# Antibody Fv design against a cupin domain-containing protein

The target is a cupin domain-containing protein from Eubacteriales.

Target sequence: MEKVYRFNQSEKKLVEKILDDDVAMINHMILNQEDALPEHDSNSNVYLIVVRGAISAQLGDNPAKRYEEGSIINIPGKIKMNISNVDSDQAEFFVVKAPSPRLYK

Starting heavy and light chains, each numbered sequentially: VH: EVQLVESGAEVKKPGSSVKVSCMASGGTEEIYSDSWVRQAPGQGLEWMGGIFEIFRYENYAQKFQGRVTITADASTSTVYMELSSLRSEDTAVYYCARATIGFGKLPGPYGLHVWGQGTTVTVSS VL: QSALTQPASLSGSPGQSITISCSGSSSDIGDYDYVSWYQQHPGKAPKLIIYDVSNRRSGVSDRLSGSKSGTTASLTISGLQAEDEADYYCSSSDSSSYHVFGGGTKLTVL

Here is the predicted structure of the unmutated complex.
């Protein structure tokens, strides 16, 4: 049967884990202008879903690129990620890791 | 105010493993990383590794790569450090410490501003 | 990997100023402002006193100050007092929260 998860519909900056099970992990992020997440490697296959504003992502050794709302970015596992909001008032995005990092090799 | 309380002292034989726990209480930090830092008798501080629980991301000092595993249990607000293949030179006080990552214009500060009381691990035959 | 170099010991008289140096590489110190300083009294856990090169932690005396020039960070203690006698460690970190500590400086107040 279905399980229902809810994410916070905040107007303020936010970092929250929505779910973390054997199938997937989903985080929800709202970054103010010039906010950045700590650098880290992707620990699974990632779909990054930009729903408001824009993010800048520097992936692996590539130059940083800007991704606007409506973008879904697929990032393979074991890629260094630097994700920030350079120029939007707020950037809202979801980070989906599938398969779950619990099971990714 | 976040407080970190570590598990009790351990006496271990060479070749065995030890698992130290660090329980957090108080405080409501948005992003944080927890680190393990050890100090052998009369020696300096040595960073072993750390974990960002929100990302399930661990980072380890090269010296300990392959022997140390850091894990977290968010439901109990507890971080663990397991060190395997113990030797006498692993005799030390093991501290857990927390950095609050104020995700503003730069991720940071990365200073370890909360420390556990330390766990003495003695490795002897 | 990179190591941070501190003098092993320093001493000073009450009322003097002393400076503890912390030298590293560009990747450890020069390019980033993630330098921290810790004070450790005997038998106690380390205590963060300075973060981001020069920011004092709340409750830390304004006699303690931090700075950086090139690849050298410095901790200065003015008006030296008996309670300043402790071990001092610098550290650097990067944006991924990887840390490295200096070897520590034993400060004696005579």
């Amino acid at each position: 049967m279905e399980k229902v998860y809810r994410f916070n519909q905040s107007e303020k900056k936010l970092v929250e884990k929505i779910l973390d099970d054997d199938v997937a992990m989903i985080n929800h992020m709202i970054l103010n202008q010039e906010d950045a997440l700590p650098e880290h490697d992707s620990n699974s296959n990632v779909y990054l879903i930009v729903v408001r504003g824009a993010i800048s992502a520097q992936l692996g050794d590539n130059p940083a690129k800007r991704y606007e709302e409506g973008s879904i970015i697929n990032i393979p596992g074991k890629i260094k990620m630097n994700i920030s909001n350079v120029d939007s008032d707020q950037a809202e995005f979801f980070v989906v890791k599938a398969p779950s990092p619990r099971l990714y090799k | 105010e976040v407080q970190l309380v570590e598990s009790g002292a351990e006496v271990k034989k060479p070749g065995s493993s030890v698992k130290v726990s660090c329980m957090a209480s108080g405080g409501t930090e948005e992003i944080y990383s927890d680190s393990w830092v050890r100090q052998a008798p009369g020696q300096g501080l040595e960073w072993m590794g750390g974990i960002f629980e929100i990302f399930r991301y661990e980072n380890y000092a090269q010296k300990f790569q392959g022997r140390v595993t850091i894990t977290a249990d968010a439901s109990t607000s507890t971080v663990y450090m397991e060190l395997s293949s113990l030797r006498s030179e692993d005799t030390a006080v093991y501290y857990c410490a927390r950095a609050t990552i104020g995700f503003g214009k730069l991720p940071g500060p990365y200073g370890l501003h909360v420390w556990g009381q330390g766990t003495t691990v003695t490795v002897s035959s | 990997q990179s190591a941070l170099t501190q003098p092993a010991s320093l001493s000073g008289s009450p009322g003097q100023s002393i400076t503890i140096s912390c030298s590293g590489s560009s990747s450890d110190i020069g390019d980033y402002d993630y330098v921290s300083w810790y004070q450790q009294h005997p038998g106690k856990a380390p205590k963060l006193i300075i973060y981001d090169v020069s920011n004092r932690r709340s409750g830390v005396s304004d006699r303690l100050s931090g700075s950086k020039s090139g690849t050298t960070a410095s901790l200065t203690i003015s008006g030296l007092q008996a309670e300043d006698e402790a071990d001092y460690y610098c550290s650097s970190s990067d944006s991924s929260s990887y840390h490295v500590f200096g070897g520590g400086t034993k400060l004696t107040v005579l």

All structures and mutation effects described here come from computational prediction, not from measurement.

## 1. Heavy Tyr57 and Pro107

Mutating heavy tyrosine 57 to methionine and heavy proline 107 to aspartate scores far below the baseline, which is the starting design. In that design, Tyr57 in CDR-H2 grazes target Asp41 and Asn43, while Pro107 in CDR-H3 packs against target Ala36, Leu37 and Pro38. The variant cannot be placed reliably on the target. Putting a charge against this nonpolar stretch is a plausible cause, but the two mutations are not tested separately.

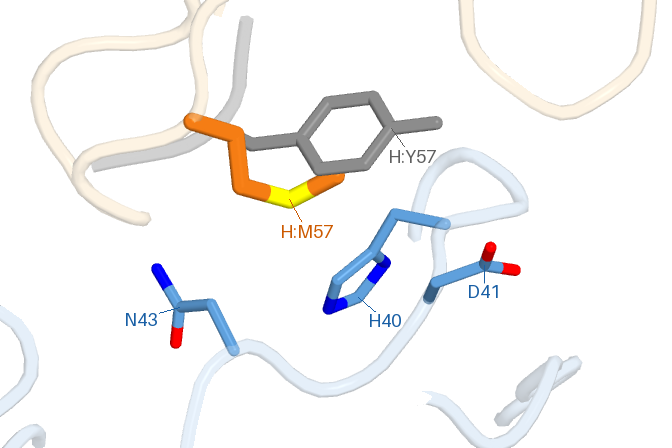
Heavy Tyr57 to methionine near target His40, Asp41 and Asn43, with the old side chain gray, the new one orange and the target blue. Here and below, any dashes link polar atoms that lie close in one sampled model; some don't hold up in repeat predictions, and the text doesn't count them.

## 2. Light Ser96

Changing light serine 96 to tyrosine comes out behind in the prediction. The CDR-L3 serine makes no stable target contact, yet with tyrosine the binding pose becomes uncertain. No lost contact explains this, although the large ring may crowd its surroundings.

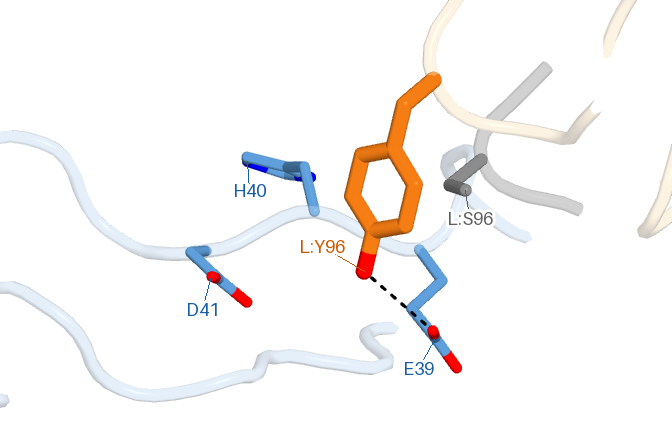
Light Ser96 to tyrosine, with target Glu39, His40 and Asp41.

## 3. Heavy Glu53 and Ile54

For heavy glutamate 53 to aspartate with heavy isoleucine 54 to tyrosine, the predicted effect is strongly negative. In the baseline, Glu53 holds target Lys17 through a salt bridge and a backbone hydrogen bond. Ile54 lies along target Val15, Glu16 and Lys17, and both packs against and hydrogen bonds to target Asn27. The variant has no dependable pose. The shorter acid may fall short of the lysine, or tyrosine may be too bulky for this strand surface.

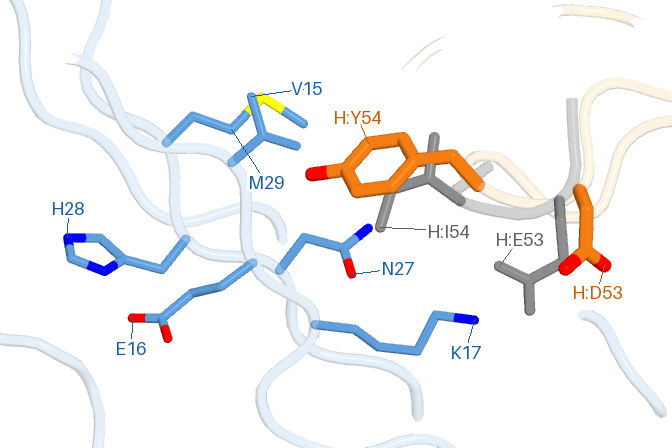
Heavy Ile54 to tyrosine and Glu53 to aspartate, with target Val15, Glu16, Lys17 and Asn27.

## 4. Heavy Phe55

Heavy phenylalanine 55 to glycine scores far below the baseline. The CDR-H2 ring rests against target Pro38 and His40, and its backbone hydrogen bonds to target Asn43 and Lys97. With glycine, the prediction finds no convincing pose. Glycine retains the backbone groups, so the result suggests that the ring's packing, or the loop shape it supports, anchors the interface.

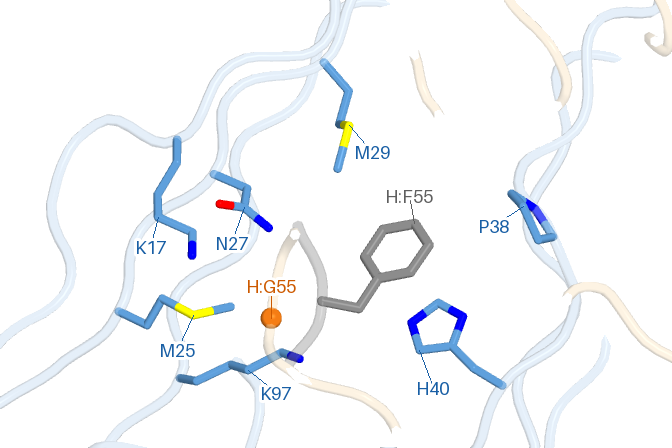
Heavy Phe55 to glycine, laid onto the earlier design's pose, with target Pro38, His40 and Lys97.

## 5. Heavy Tyr57

The predicted effect of heavy tyrosine 57 to glycine is negative. Tyrosine brushes target Asp41 and Asn43, whereas glycine keeps only a faint contact with Asn43. That loss seems small for the outcome, so added flexibility in CDR-H2 may also contribute.

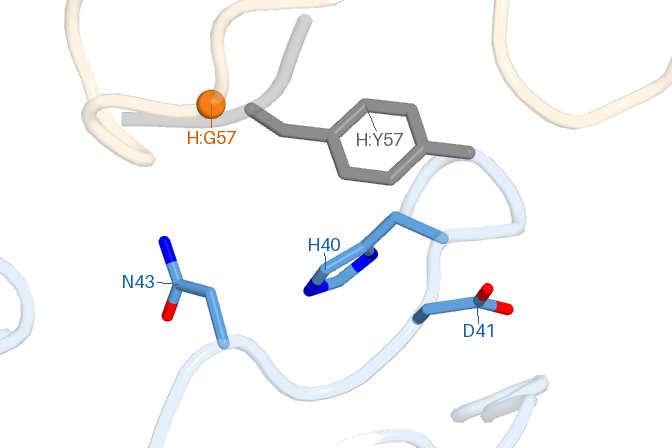
Heavy Tyr57 to glycine, with target His40, Asp41 and Asn43.

## 6. Heavy Gly108 and light Ser95

Heavy glycine 108 to arginine, together with light serine 95 to arginine, comes out ahead in the prediction. Position 108 in CDR-H3 has no consistent target contact before or after. In CDR-L3, Ser95 packs against target Glu39, while Arg95 only skims target Glu39 and Asn82. Positive charge may suit the acidic surface nearby, but the contacts do not account for the gain, and neither mutation can be credited alone. Both enter the baseline.

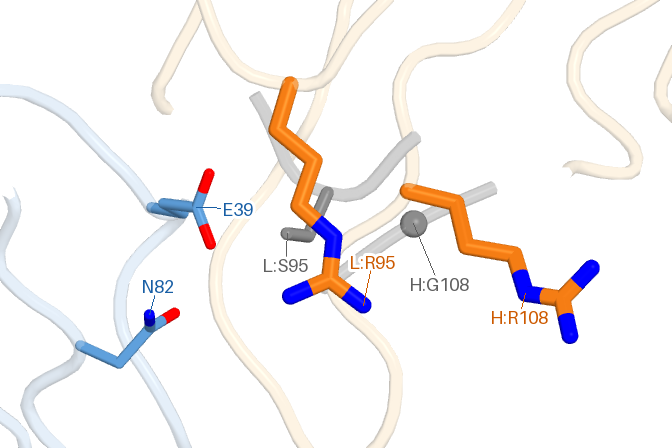
Light Ser95 to arginine and heavy Gly108 to arginine, with target Glu39 and Asn82.

## 7. Heavy Phe55 and Pro107

The combination of heavy phenylalanine 55 to leucine and heavy proline 107 to alanine scores below the new baseline. Leucine preserves the packing against target Pro38 and His40 and both backbone hydrogen bonds. Alanine keeps target Ala36 and Leu37 but loses Pro38. Elsewhere, heavy Phe103 loses target Leu14 and Val15, and new contacts, including heavy Phe52 with target Pro38, do not compensate. The smaller side chains probably fit less snugly, though their separate costs are unknown.

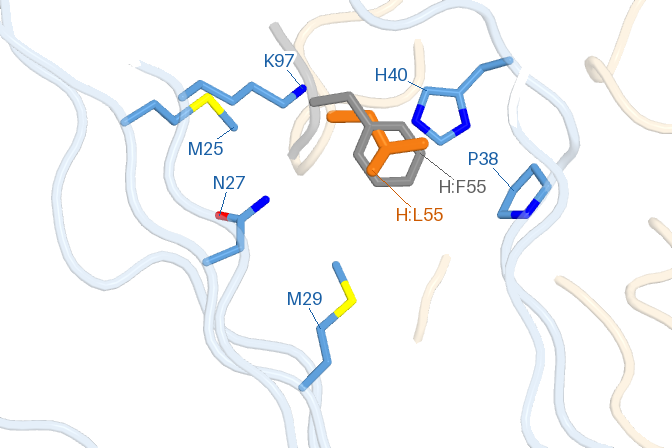
Heavy Phe55 to leucine, with target Pro38, His40 and Lys97.

## 8. Heavy Ile54 and Phe55

Heavy isoleucine 54 to glutamate plus heavy phenylalanine 55 to glutamine falls far behind in the prediction. The original pair covers target Val15 to Lys17, Asn27, Pro38 and His40, and the polar pair yields no reliable pose. Burying polar groups in place of these hydrophobic side chains is likely costly, and Glu54 may also be repelled by target Glu16.

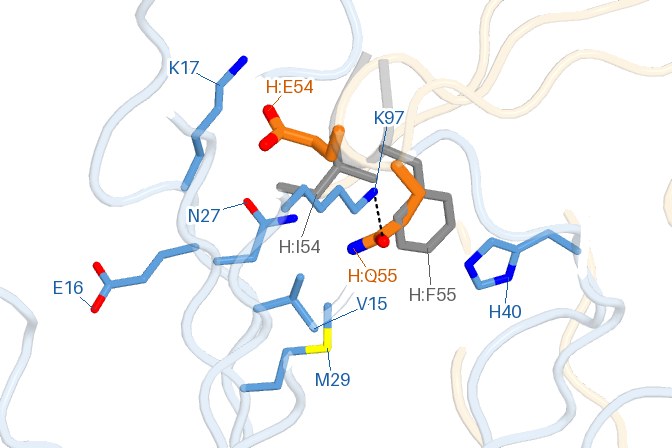
Heavy Phe55 to glutamine and Ile54 to glutamate, with target Val15, Glu16, Asn27 and His40.

## 9. Heavy Phe55

Mutating heavy phenylalanine 55 to arginine has a large negative predicted effect. The ring's packing against target Pro38 and His40 gives way to an unresolved pose. Arginine is large but would bring positive charge near target Lys97. Taken with the glycine, leucine and glutamine variants, this suggests that the site needs bulk that is also nonpolar.

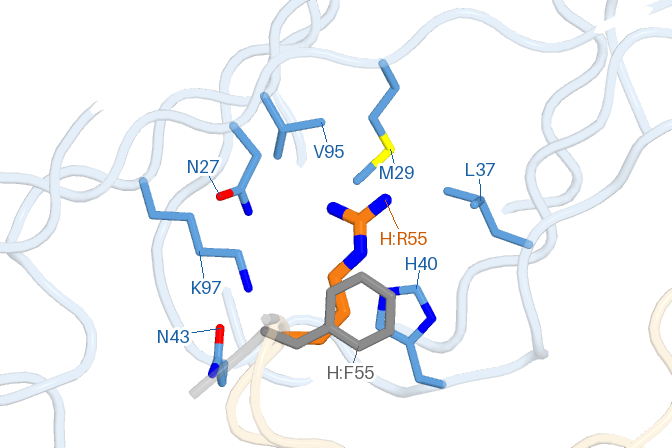
Heavy Phe55 to arginine, with target Met29, Leu37, His40 and Lys97.

## 10. Heavy Arg56 and light Asn55

Heavy arginine 56 to aspartate with light asparagine 55 to lysine scores about level with the baseline, and neither is kept. Arg56 in CDR-H2 forms a salt bridge with target Asp20 and packs against target Pro101 and Arg102, but it sits near the like charges of target Lys17 and Arg102. Aspartate gives up both the bridge and the repulsion, which may cancel, and keeps the Pro101 contact and a backbone hydrogen bond to target Asn43. Light position 55, in CDR-L2, has no lasting target contact in either form.

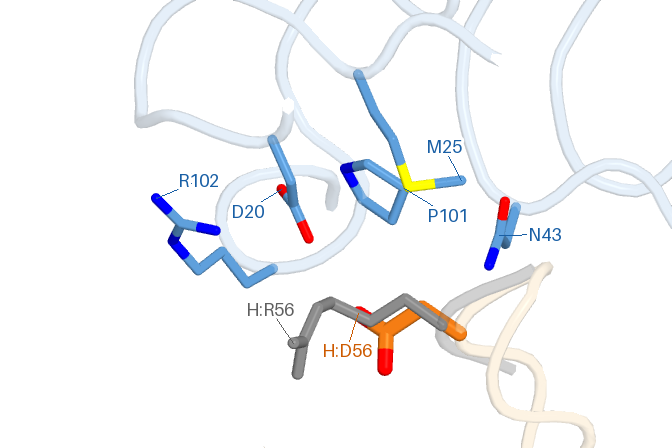
Heavy Arg56 to aspartate, with target Asp20, Asn43, Pro101 and Arg102.

## 11. Heavy Arg56

Heavy arginine 56 to tyrosine scores above the baseline. Tyrosine keeps the backbone hydrogen bond to target Asn43 and packs against target Arg102, while the Asp20 salt bridge, the Pro101 contact and the like-charge pairings disappear. Because the target presents both charges here, a neutral residue may fit better than either arginine or aspartate. Tyr56 is carried forward.

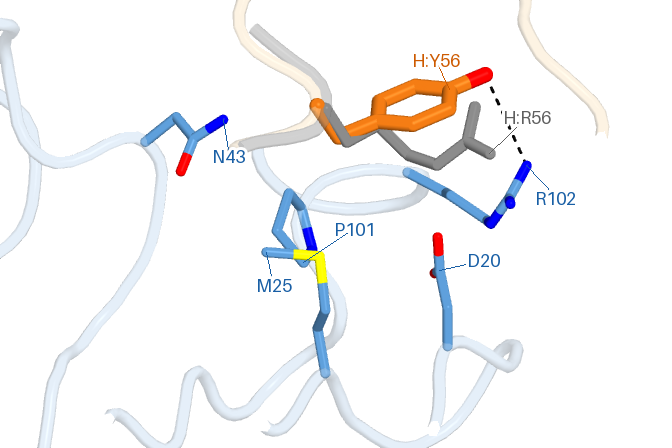
Heavy Arg56 to tyrosine, with target Asp20, Asn43, Pro101 and Arg102.

## 12. Heavy Ile31 and Ile54

With heavy isoleucine 31 to aspartate and heavy isoleucine 54 to phenylalanine, the predicted effect is negative. Ile31 in CDR-H1 packs against target Val15 and Pro38, whereas aspartate only grazes Val15. Phe54 retains the strand packing and reaches target Met29, but its backbone hydrogen bond moves from target Asn27 to Lys17. Heavy Glu53 loses its salt bridge to target Lys17, and heavy Phe55 trades target Pro38 for Met29. Either the lost hydrophobic cover or a displaced CDR-H2 could be responsible.

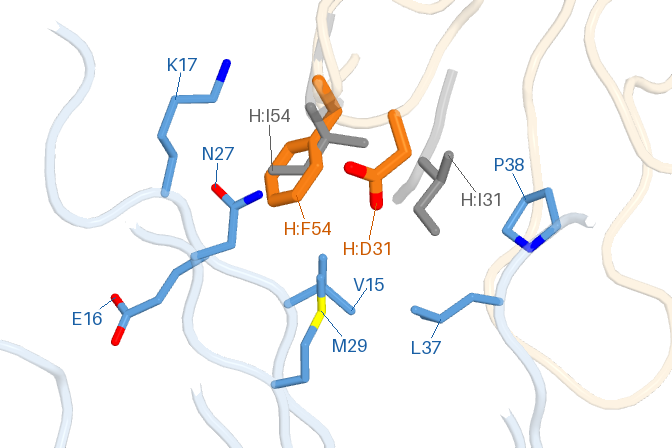
Heavy Ile54 to phenylalanine and Ile31 to aspartate, with target Val15, Lys17, Asn27, Met29 and Pro38.

## 13. Heavy Glu30 and Tyr56

Heavy glutamate 30 to threonine combined with heavy tyrosine 56 to glycine comes out ahead in the prediction. Glu30 in CDR-H1 has no stable target contact, while threonine hydrogen bonds to the backbone of target Val15. Gly56 loses the packing against target Arg102 but keeps the backbone bond to target Asn43. Neighboring heavy Tyr57 now packs against Asn43 and hydrogen bonds to the backbone of target Asp41 instead of packing against that residue. Heavy Phe103 regains a backbone bond to target Lys13.

The tyrosine ring at 56 thus appears dispensable, and glycine may let the loop settle, although the gain could come from either mutation. Both join the baseline.

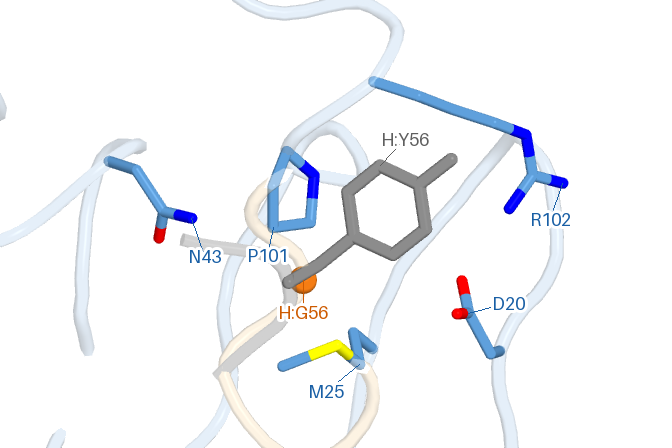
Heavy Tyr56 to glycine, with target Asp20, Asn43, Pro101 and Arg102.

## 14. Heavy Phe103 and His113

Heavy phenylalanine 103 to leucine with heavy histidine 113 to asparagine, both in CDR-H3, leaves the prediction essentially unchanged. Leucine retains packing against target Lys13, Val15, Leu31 and Leu37, exchanges Leu14 for Asp35 and loses the backbone bond to Lys13. Heavy Thr30 shifts from hydrogen bonding to packing at target Val15, and position 113 makes no steady contact in either design. This largely greasy patch seems to accept either hydrophobic residue. The baseline stands.

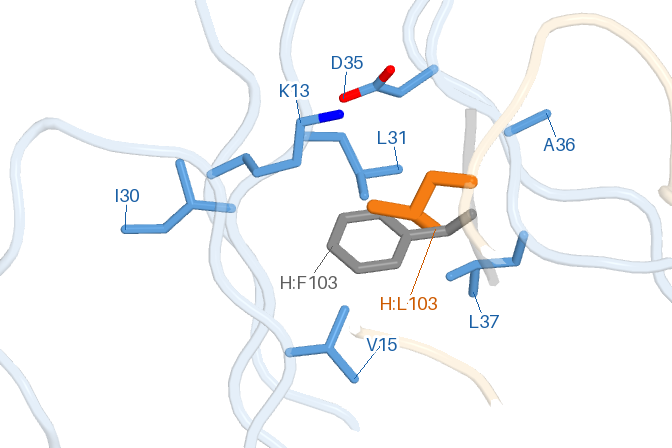
Heavy Phe103 to leucine, with target Lys13, Val15, Leu31, Asp35 and Leu37.

## 15. Light Tyr34

Light tyrosine 34 to histidine scores on a par with the baseline and is not adopted. The CDR-L1 tyrosine only brushes target Glu39, and histidine makes no persistent contact, so this marginal interaction probably contributes little.

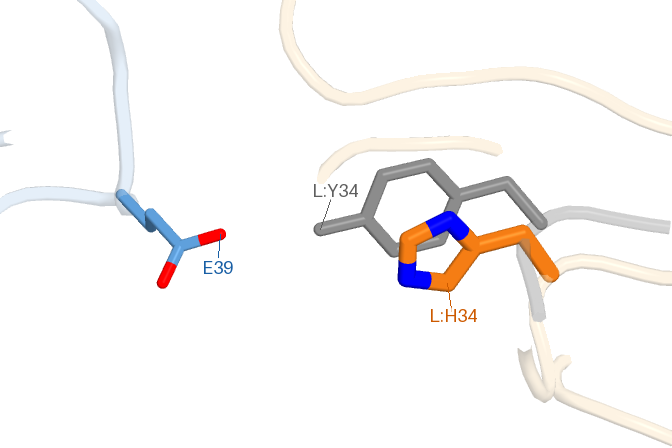
Light Tyr34 to histidine, with target Glu39.

## Final design and target preferences

The best design comes from round 13 and carries heavy Thr30, Gly56 and Arg108 and light Arg95. It scores far above the starting design, and its interface is predicted with confidence.

Final sequences: VH: EVQLVESGAEVKKPGSSVKVSCMASGGTETIYSDSWVRQAPGQGLEWMGGIFEIFGYENYAQKFQGRVTITADASTSTVYMELSSLRSEDTAVYYCARATIGFGKLPRPYGLHVWGQGTTVTVSS VL: QSALTQPASLSGSPGQSITISCSGSSSDIGDYDYVSWYQQHPGKAPKLIIYDVSNRRSGVSDRLSGSKSGTTASLTISGLQAEDEADYYCSSSDRSSYHVFGGGTKLTVL

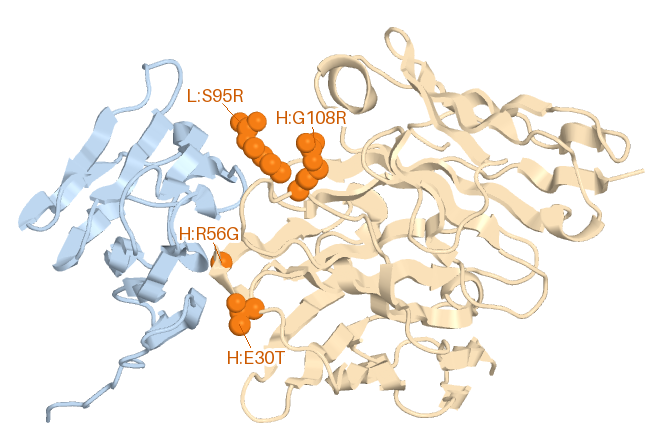
The whole final complex, with the target pale blue, the binder pale orange and side chains that differ from the start as orange spheres.

The predictions favor a hydrophobic center in CDR-H2, with isoleucine at heavy 54 along target Val15 to Lys17 and phenylalanine at heavy 55 against target Pro38 and His40. Heavy Ile31, Ile101 and Pro107 also gather around target Pro38. Heavy 103 covers target Val15, Leu31 and Leu37 with either phenylalanine or leucine.

Polar contacts surround this center. The favored design has an uncharged residue at heavy 56, whose backbone bonds to target Asn43, and uses heavy Thr30 and Tyr57 to hydrogen bond to the target backbone. Heavy Glu53 bonds through its backbone to target Lys17, and heavy Gly104 pairs with the backbone of target Ala36. Basic residues meet the target's acids: heavy Lys105 bridges to Glu34, and light Arg95 bridges to Glu39 and Asp41 in the final model.

The predictions most clearly disfavor glycine or arginine at heavy 55, glycine at heavy 57 and tyrosine at light 96. Paired mutations also caution against acids at heavy 31, 54 or 107 and aromatic rings at heavy 54, though those effects are not isolated.